# Editing a minibinder against a DUF6883 protein

The target is a DUF6883 domain-containing protein from Chloroflexota.

Target sequence: MMDSAGGDAMKLPNAENARIEPAKITNYLLSLDSERGRSKAKFFMEFGFHREEWQRLMNTLLVHGGNHDVTRVIETQHGTKFTVEGAIQTPDGRNPLVRTVWMIYHGSDVPWLITAHPRRR

Starting binder: NREELERLERMIRLFIRATIRFIKTLIRKLKSGSGLSEEERAADIRRIERNKKSLKRLRAAQAAVRAALQ

Predicted structure:
């Protein structure tokens, strides 16, 4: 039910149309061979995600982007970045806190996933 | 502190801009009319109304933060 304090005001704009490039999952977030993504891949795999079922992580991150509050907005040369923070639904049920980062490029209204990682202190 | 309030004001301002842009996109979609079922149209109208309410709340929050920055 609606909560006036936590309503739609601070959600990722146009989240129902958000997109993730499959290579962002297969070649970065679930790739132990990616130098920049390796620690993220270890994290997601520890919580039950597998490269063989990469679509499961993609769908989970799309849900995350639409269901949690935006905590940071940054204007960049290429568009506006939105950081979303909240628990993800993991296969093992531990549901850790994650940040997802989304870009809405100039001239578009569609959010695209840039990255995802554990929430740090 | 002042720095945190300035970041919050910037965040709200960018949210307002994105919300307005989304409302405009929905209005254009409804005016074109092409290919929309009655249910899709009704859903988009409800979406516009929700975002207008959100916009009102965002503008109130922006005003409060700006006043605190005085």

Every structure and binding effect described here is computed rather than measured.

## 1. R21E

Does R21E sacrifice binding strength?

Prediction: Yes, the mutant is expected to bind more weakly.

R21, on the binder's first helix, only grazes target S108. With glutamate there, the binder has no reliable modelled position. Repulsion from nearby target D109 is a plausible cause. The starting design remains the current lead.

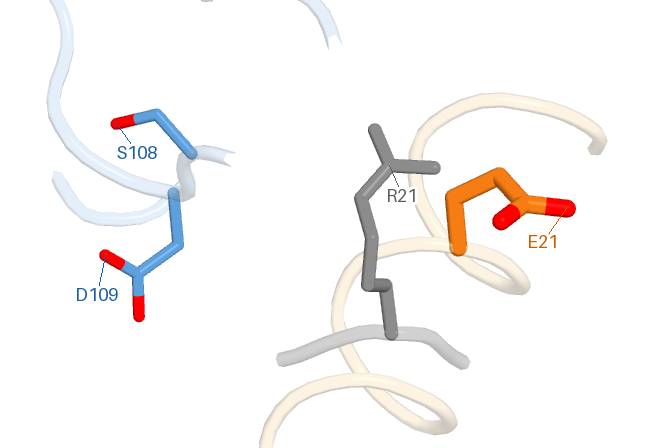
R21E beside target S108 and D109, with the old side chain gray, the new one orange and target residues blue. Each close-up shows one of several predicted models, with close polar atoms joined by dashes; the text goes by what most predictions agree on, which may be fewer bonds.

## 2. R57S

In what direction, if any, would R57S move binding?

Prediction: Neither way; computed binding stays about level.

On the second helix, R57 brushes target G7, D8 and A9, while serine brushes only A9. Elsewhere, binder I12 meets target M2 and binder T25 meets target D109. The arginine seems dispensable, but the edit is not kept.

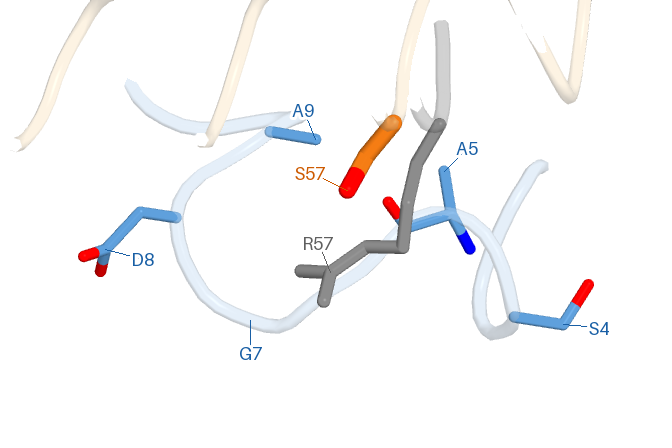
R57S with target S4, A5, G7, D8 and A9.

## 3. R47Q

Does R47Q compromise binding relative to the current lead?

Prediction: No, it is expected to roughly match it.

R47, on the second helix, forms a salt bridge with target E16. Glutamine rests against the same residue and hydrogen-bonds to it, which may make up for the lost charge pair. Binder T25 also gains contact with target D109. The lead is unchanged.

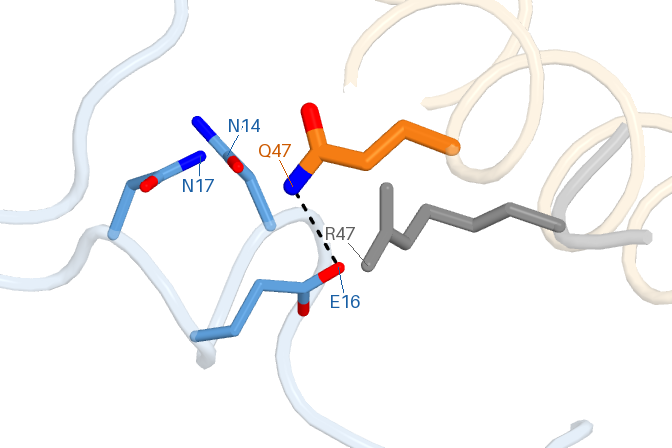
R47Q with target N14, E16 and N17.

## 4. F15V

Suppose F15V is introduced. What happens to binding?

Prediction: It is expected to improve greatly.

F15, on the first helix, lies against target M10, K11, P13, V70 and V73. Valine keeps only M10, so the contacts alone do not explain the gain. Perhaps the rigid aromatic ring keeps the helix from seating comfortably. This mutant becomes the current lead.

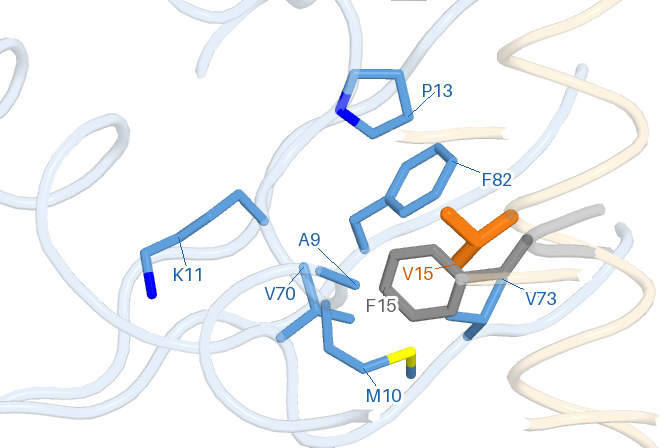
F15V with target M10, K11, P13, V70 and V73.

## 5. K29R

Does the K29R mutant gain or lose affinity?

Prediction: It loses modelled affinity.

Neither lysine nor arginine holds a steady target contact from this first-helix position, and both are positive. Binder I12 picks up target M10, but that offers no explanation for the loss. K29 stays.

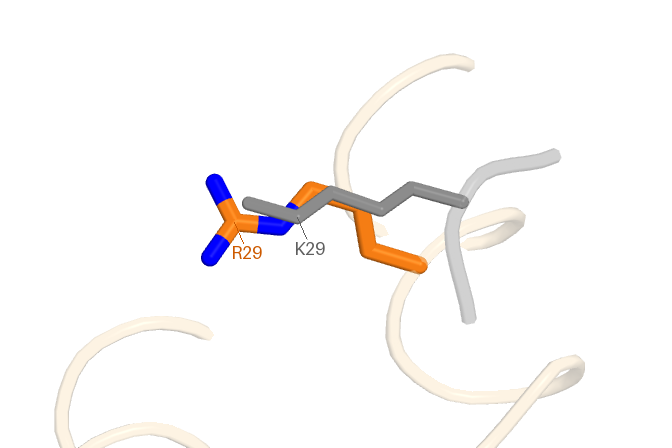
K29R, with no target residue close enough to draw.

## 6. V15M

If we make V15M, do we lose affinity?

Prediction: No, computed affinity is about the same.

Valine touches only target M10, whereas methionine also reaches P13, V70, V73 and F82, to no evident benefit. Since this long, flexible chain fits, phenylalanine's drawback may be its shape. The lead keeps valine.

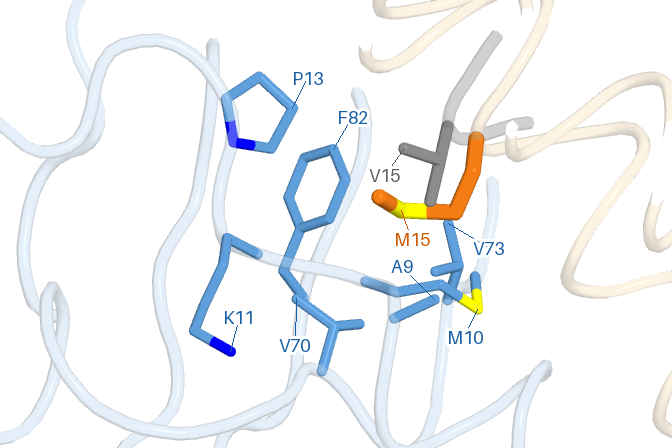
V15M with target M10, P13, V70, V73 and F82.

## 7. M11R

Does M11R sacrifice binding strength?

Prediction: Yes, much of the predicted strength goes.

M11, on the first helix, nestles against target M10, T71 and V73. The arginine mutant cannot be placed on the target with confidence. In this lead, at least, a charge may be hard to accommodate on that largely nonpolar patch. The edit is dropped.

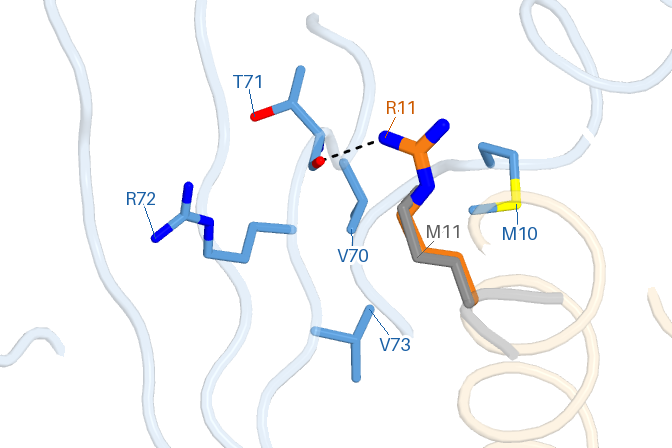
M11R with target M10, T71 and V73.

## 8. F22N

In what direction, if any, would F22N move binding?

Prediction: Downward, as modelled.

F22, on the first helix, leans on target N14 and D109. Asparagine instead hydrogen-bonds to the target backbone at G107 and S108, and the binder shifts. Binder R21 and R47 gain salt bridges to target E75 and D109 respectively, but binder L14 and R17 lose E75, and binder A18 leaves target P13. The new polar contacts apparently cannot repay those losses, and F22 stays.

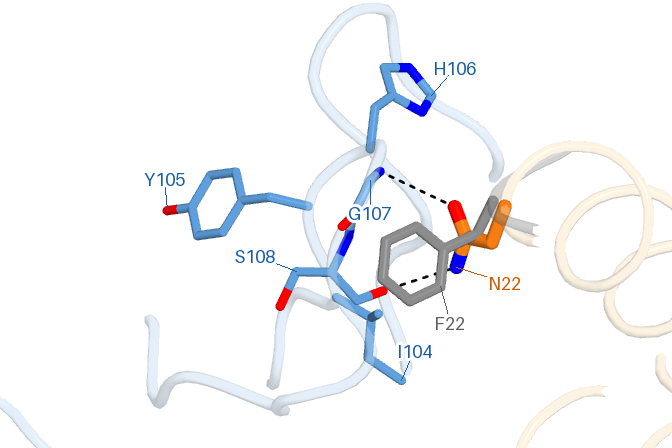
F22N near target I104, G107 and S108, with the old binder laid onto the new pose.

## 9. R21M/L58M

Does R21M/L58M compromise binding relative to the current lead?

Prediction: Yes, computed binding suffers badly.

In the lead, R21 skims target G107, S108 and D109, while L58 on the second helix rests on target A9. The mutant finds no convincing placement and is discarded. Together with R21E, this hints that a positive charge helps at position 21, although L58M could also be responsible.

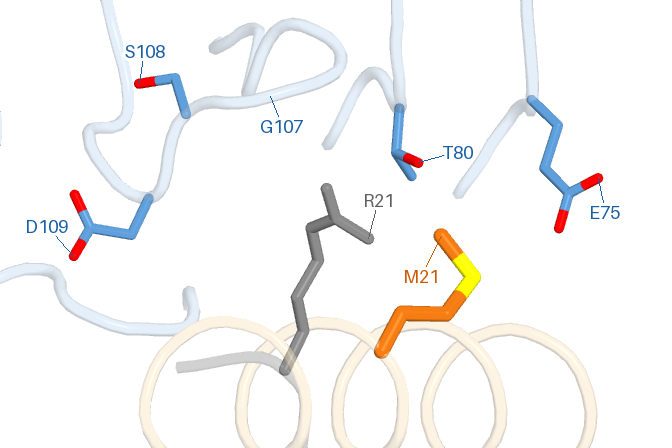
R21M with target E75, T80, G107, S108 and D109.

## 10. F22D/T25N

Suppose F22D/T25N is introduced. What happens to binding?

Prediction: It is expected to weaken sharply.

Both first-helix residues meet target D109: T25 through a hydrogen bond, F22 through packing that extends to target N14. The mutant's position is uncertain. Aspartate may repel D109 as well as removing nonpolar surface, but the edits' effects cannot be separated. Neither is kept.

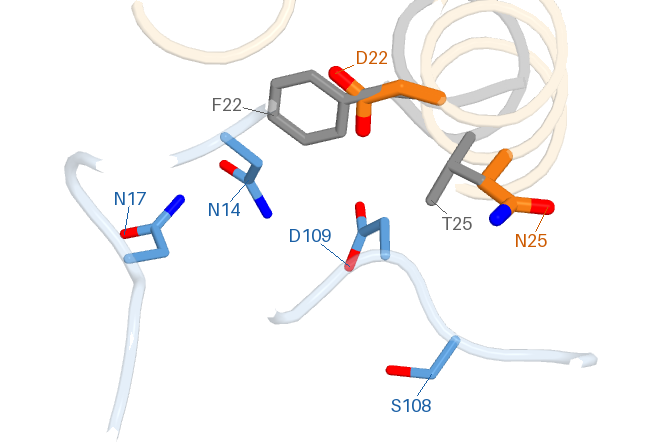
F22D/T25N with target N14, N17, S108 and D109.

## 11. L8S

Does the L8S mutant gain or lose affinity?

Prediction: It loses a great deal of computed affinity.

Neither residue at this first-helix position steadily touches the target, and a new contact between binder I12 and target M2 does not explain the drop. Leucine favors helices more than serine does, so it may support the binder's own fold. L8 stays.

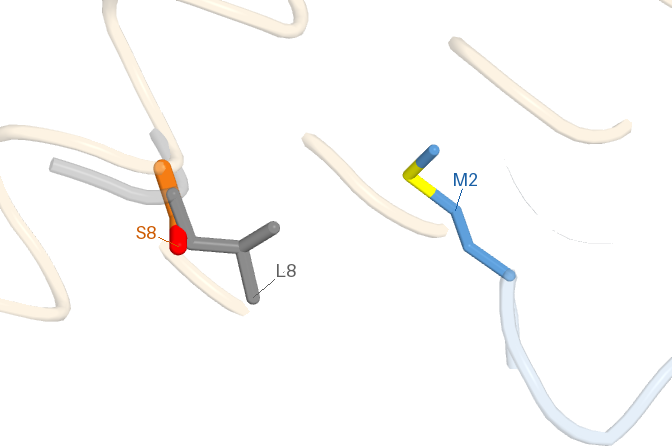
L8S with target M2.

## 12. L14R

If we make L14R, do we lose affinity?

Prediction: Yes, predicted affinity falls steeply.

L14, on the first helix, sits against V73 and E75 in a target strand. Arginine could in principle pair with E75, yet no dependable binding arrangement emerges. The site probably prefers leucine's nonpolar packing, which the lead retains.

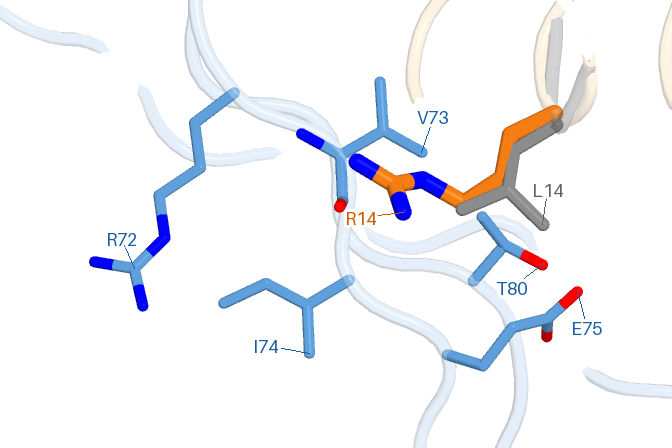
L14R near target V73 and E75, with the mutant laid onto the earlier design's pose.

## 13. A61K

Does A61K sacrifice binding strength?

Prediction: No, modelled strength improves.

A61, on the second helix, touches target A5, while lysine has no lasting partner. Binder I12 gains target M10, and binder L58 loses target A9. These exchanges give no clear reason for the improvement. A61K joins F15V in the current lead.

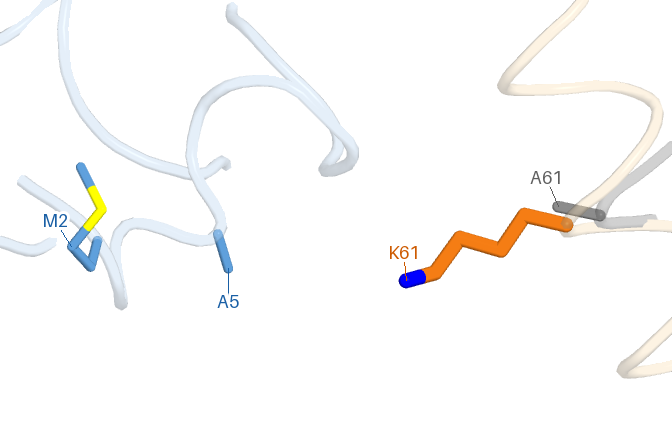
A61K with target M2 and A5.

## 14. F22I/A64K

In what direction, if any, would F22I/A64K move binding?

Prediction: Upward, as computed.

I22 keeps phenylalanine's contacts with target N14 and D109 and adds nonpolar P13 and I104. Position 64, on the second helix, has no steady target contact before or after. The binder shifts: its R21 hydrogen-bonds to target T80, and its T25 and L26 settle against target S108 and D109 respectively. Losses include the hydrogen bond from binder T25 to D109 and the salt bridge from binder R47 to target E16.

Isoleucine's fit is a tempting explanation, but neither edit is tested alone. Both enter the current lead.

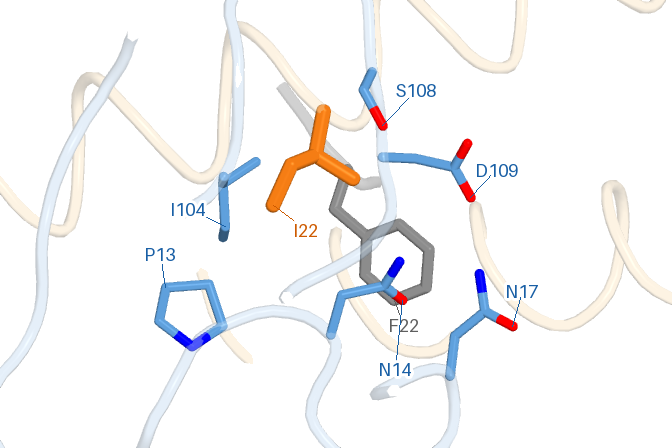
F22I with target P13, N14, I104 and D109.

## 15. R47F

Does R47F compromise binding relative to the current lead?

Prediction: Yes, it is expected to do so severely.

Binder R47 now lies against target N17 and hydrogen-bonds to it, close to the positive charge of target R19. Phenylalanine removes that potential repulsion, yet the mutant cannot be reliably positioned. Given glutamine's earlier tolerance, a hydrogen-bond donor may matter here. R47 stays.

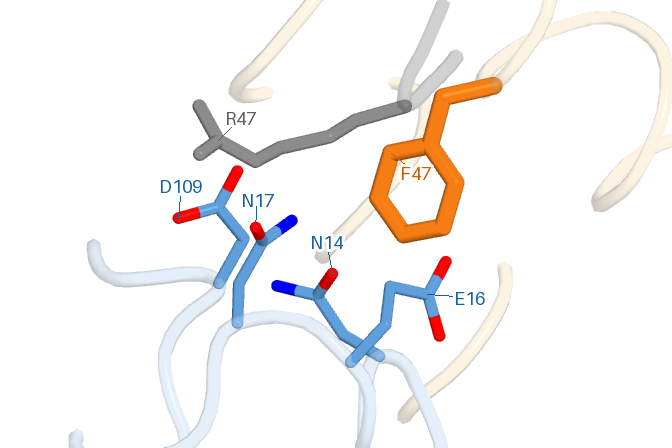
R47F with target N14, E16, N17 and D109.

## 16. A18Y

Suppose A18Y is introduced. What happens to binding?

Prediction: It is expected to become much weaker.

A18, on the first helix, just reaches target T80 and F82. Tyrosine presses against both, plus target P13 and I104, and hydrogen-bonds to T80. But the binder moves: although its T25 and R47 regain their earlier bonds, its R21 loses the hydrogen bond to T80 and its I22 leaves target I104 and D109. The large ring seems to displace its neighbors, and the lead keeps alanine.

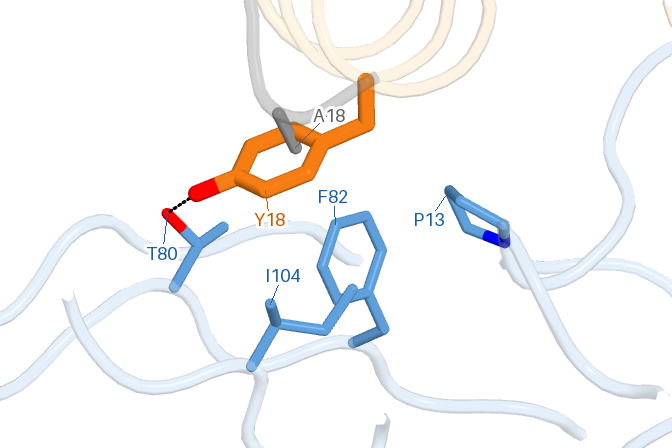
A18Y with target P13, T80, F82 and I104.

## 17. T19I

Does the T19I mutant gain or lose affinity?

Prediction: It loses predicted affinity.

T19, on the first helix, makes only glancing contact with target P13. Isoleucine sits firmly against it, but binder I22 loses target P13 and N14, and binder R50 loses its packing against target E16. The local gain may cost more useful contacts nearby. T19 stays.

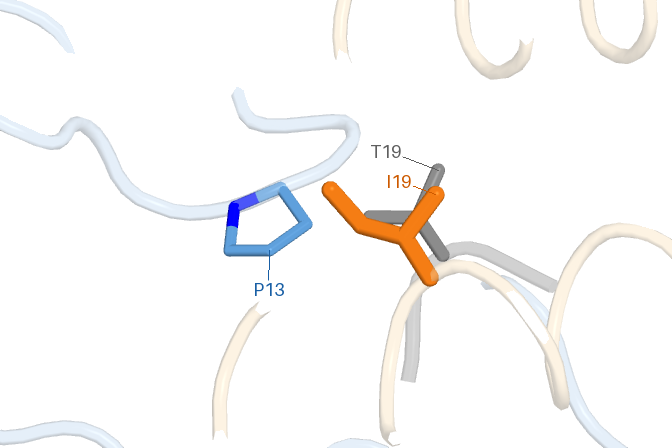
T19I with target P13.

## 18. R47E

If we make R47E, do we lose affinity?

Prediction: Yes, computed affinity drops a long way.

Glutamate might attract target R19, but acidic target E16 and D109 are also nearby, and it cannot donate a hydrogen bond to target N17 as arginine can. No trustworthy placement results. A need for a donor would fit glutamine, phenylalanine and glutamate alike. The lead is unchanged.

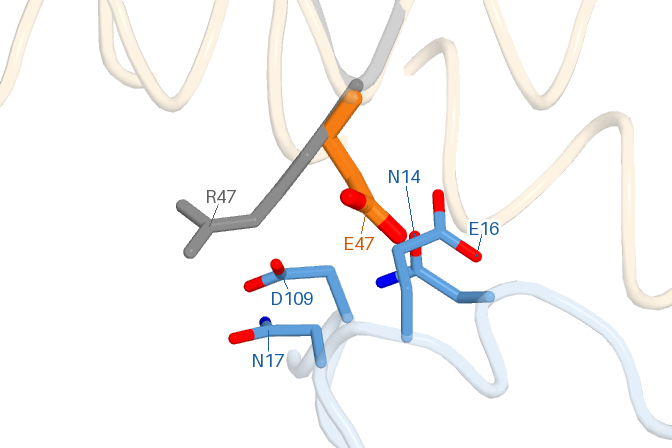
R47E near target E16, N17 and D109, with the mutant laid onto the earlier design's pose.

## 19. M11R

Does M11R sacrifice binding strength in the current lead?

Prediction: No, modelled strength is roughly preserved.

Binder M11 contacts target M10, T71, R72 and V73. Arginine keeps M10 and T71 and hydrogen-bonds to the T71 backbone, while binder A18 settles against target F82. The same edit is very costly in mutant 7, so the intervening edits may provide a more accommodating or secure fit. The lead keeps methionine.

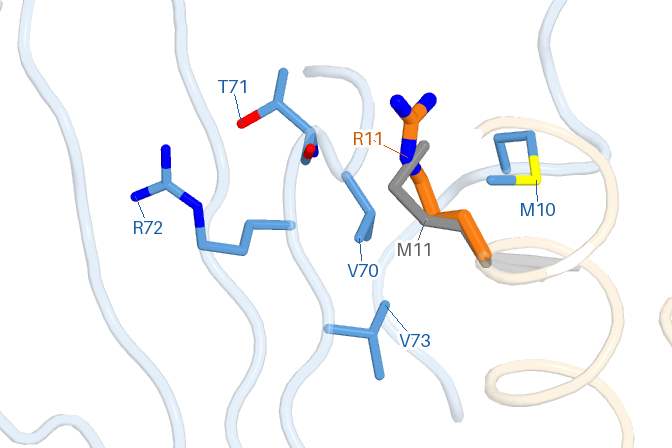
M11R with target M10, T71, R72 and V73.

## What this target wants

The best design overall is mutant 14, which carries F15V/F22I/A61K/A64K. It is predicted to bind far better than the starting design, with a confidently modelled interface.

Final binder: NREELERLERMIRLVIRATIRIIKTLIRKLKSGSGLSEEERAADIRRIERNKKSLKRLRAKQAKVRAALQ

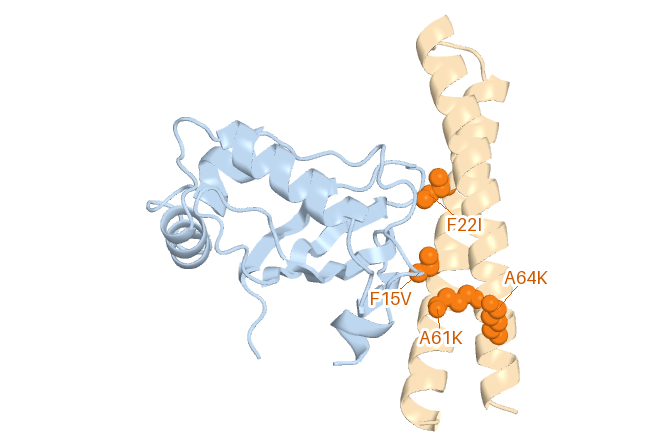
The final complex, with the target pale blue, the binder pale orange and side chains that differ from the start as orange spheres.

The predictions favor a first helix with a nonpolar face of moderate bulk. Binder M11, I12, L14 and V15 cover the patch around target M10 and V73, while binder I22 reaches target P13 and I104. Valine or methionine suits position 15, leucine suits 14, small alanine suits 18, and a hydrophobic side chain appears best at 22.

Polar contacts surround that face. Binder R17 and R21 form salt bridges with target E75, and binder K29 with target D109. From the second helix, R50 pairs with target E16, N51 hydrogen-bonds to target N14, and R47 to target N17. Position 47 appears to need a hydrogen-bond donor. The predictions also favor L8, K29 over arginine, and K61, which ends up against target A9, though the reasons are unclear.

They disfavor aromatic rings at 15, 18 and 47, glutamate at 21 and 47, arginine at 14, isoleucine at 19 and asparagine at 22. Arginine at 11 depends on the rest of the binder. Above all, they caution against adding bulk just to make more contacts, especially where it pulls neighboring side chains off the target.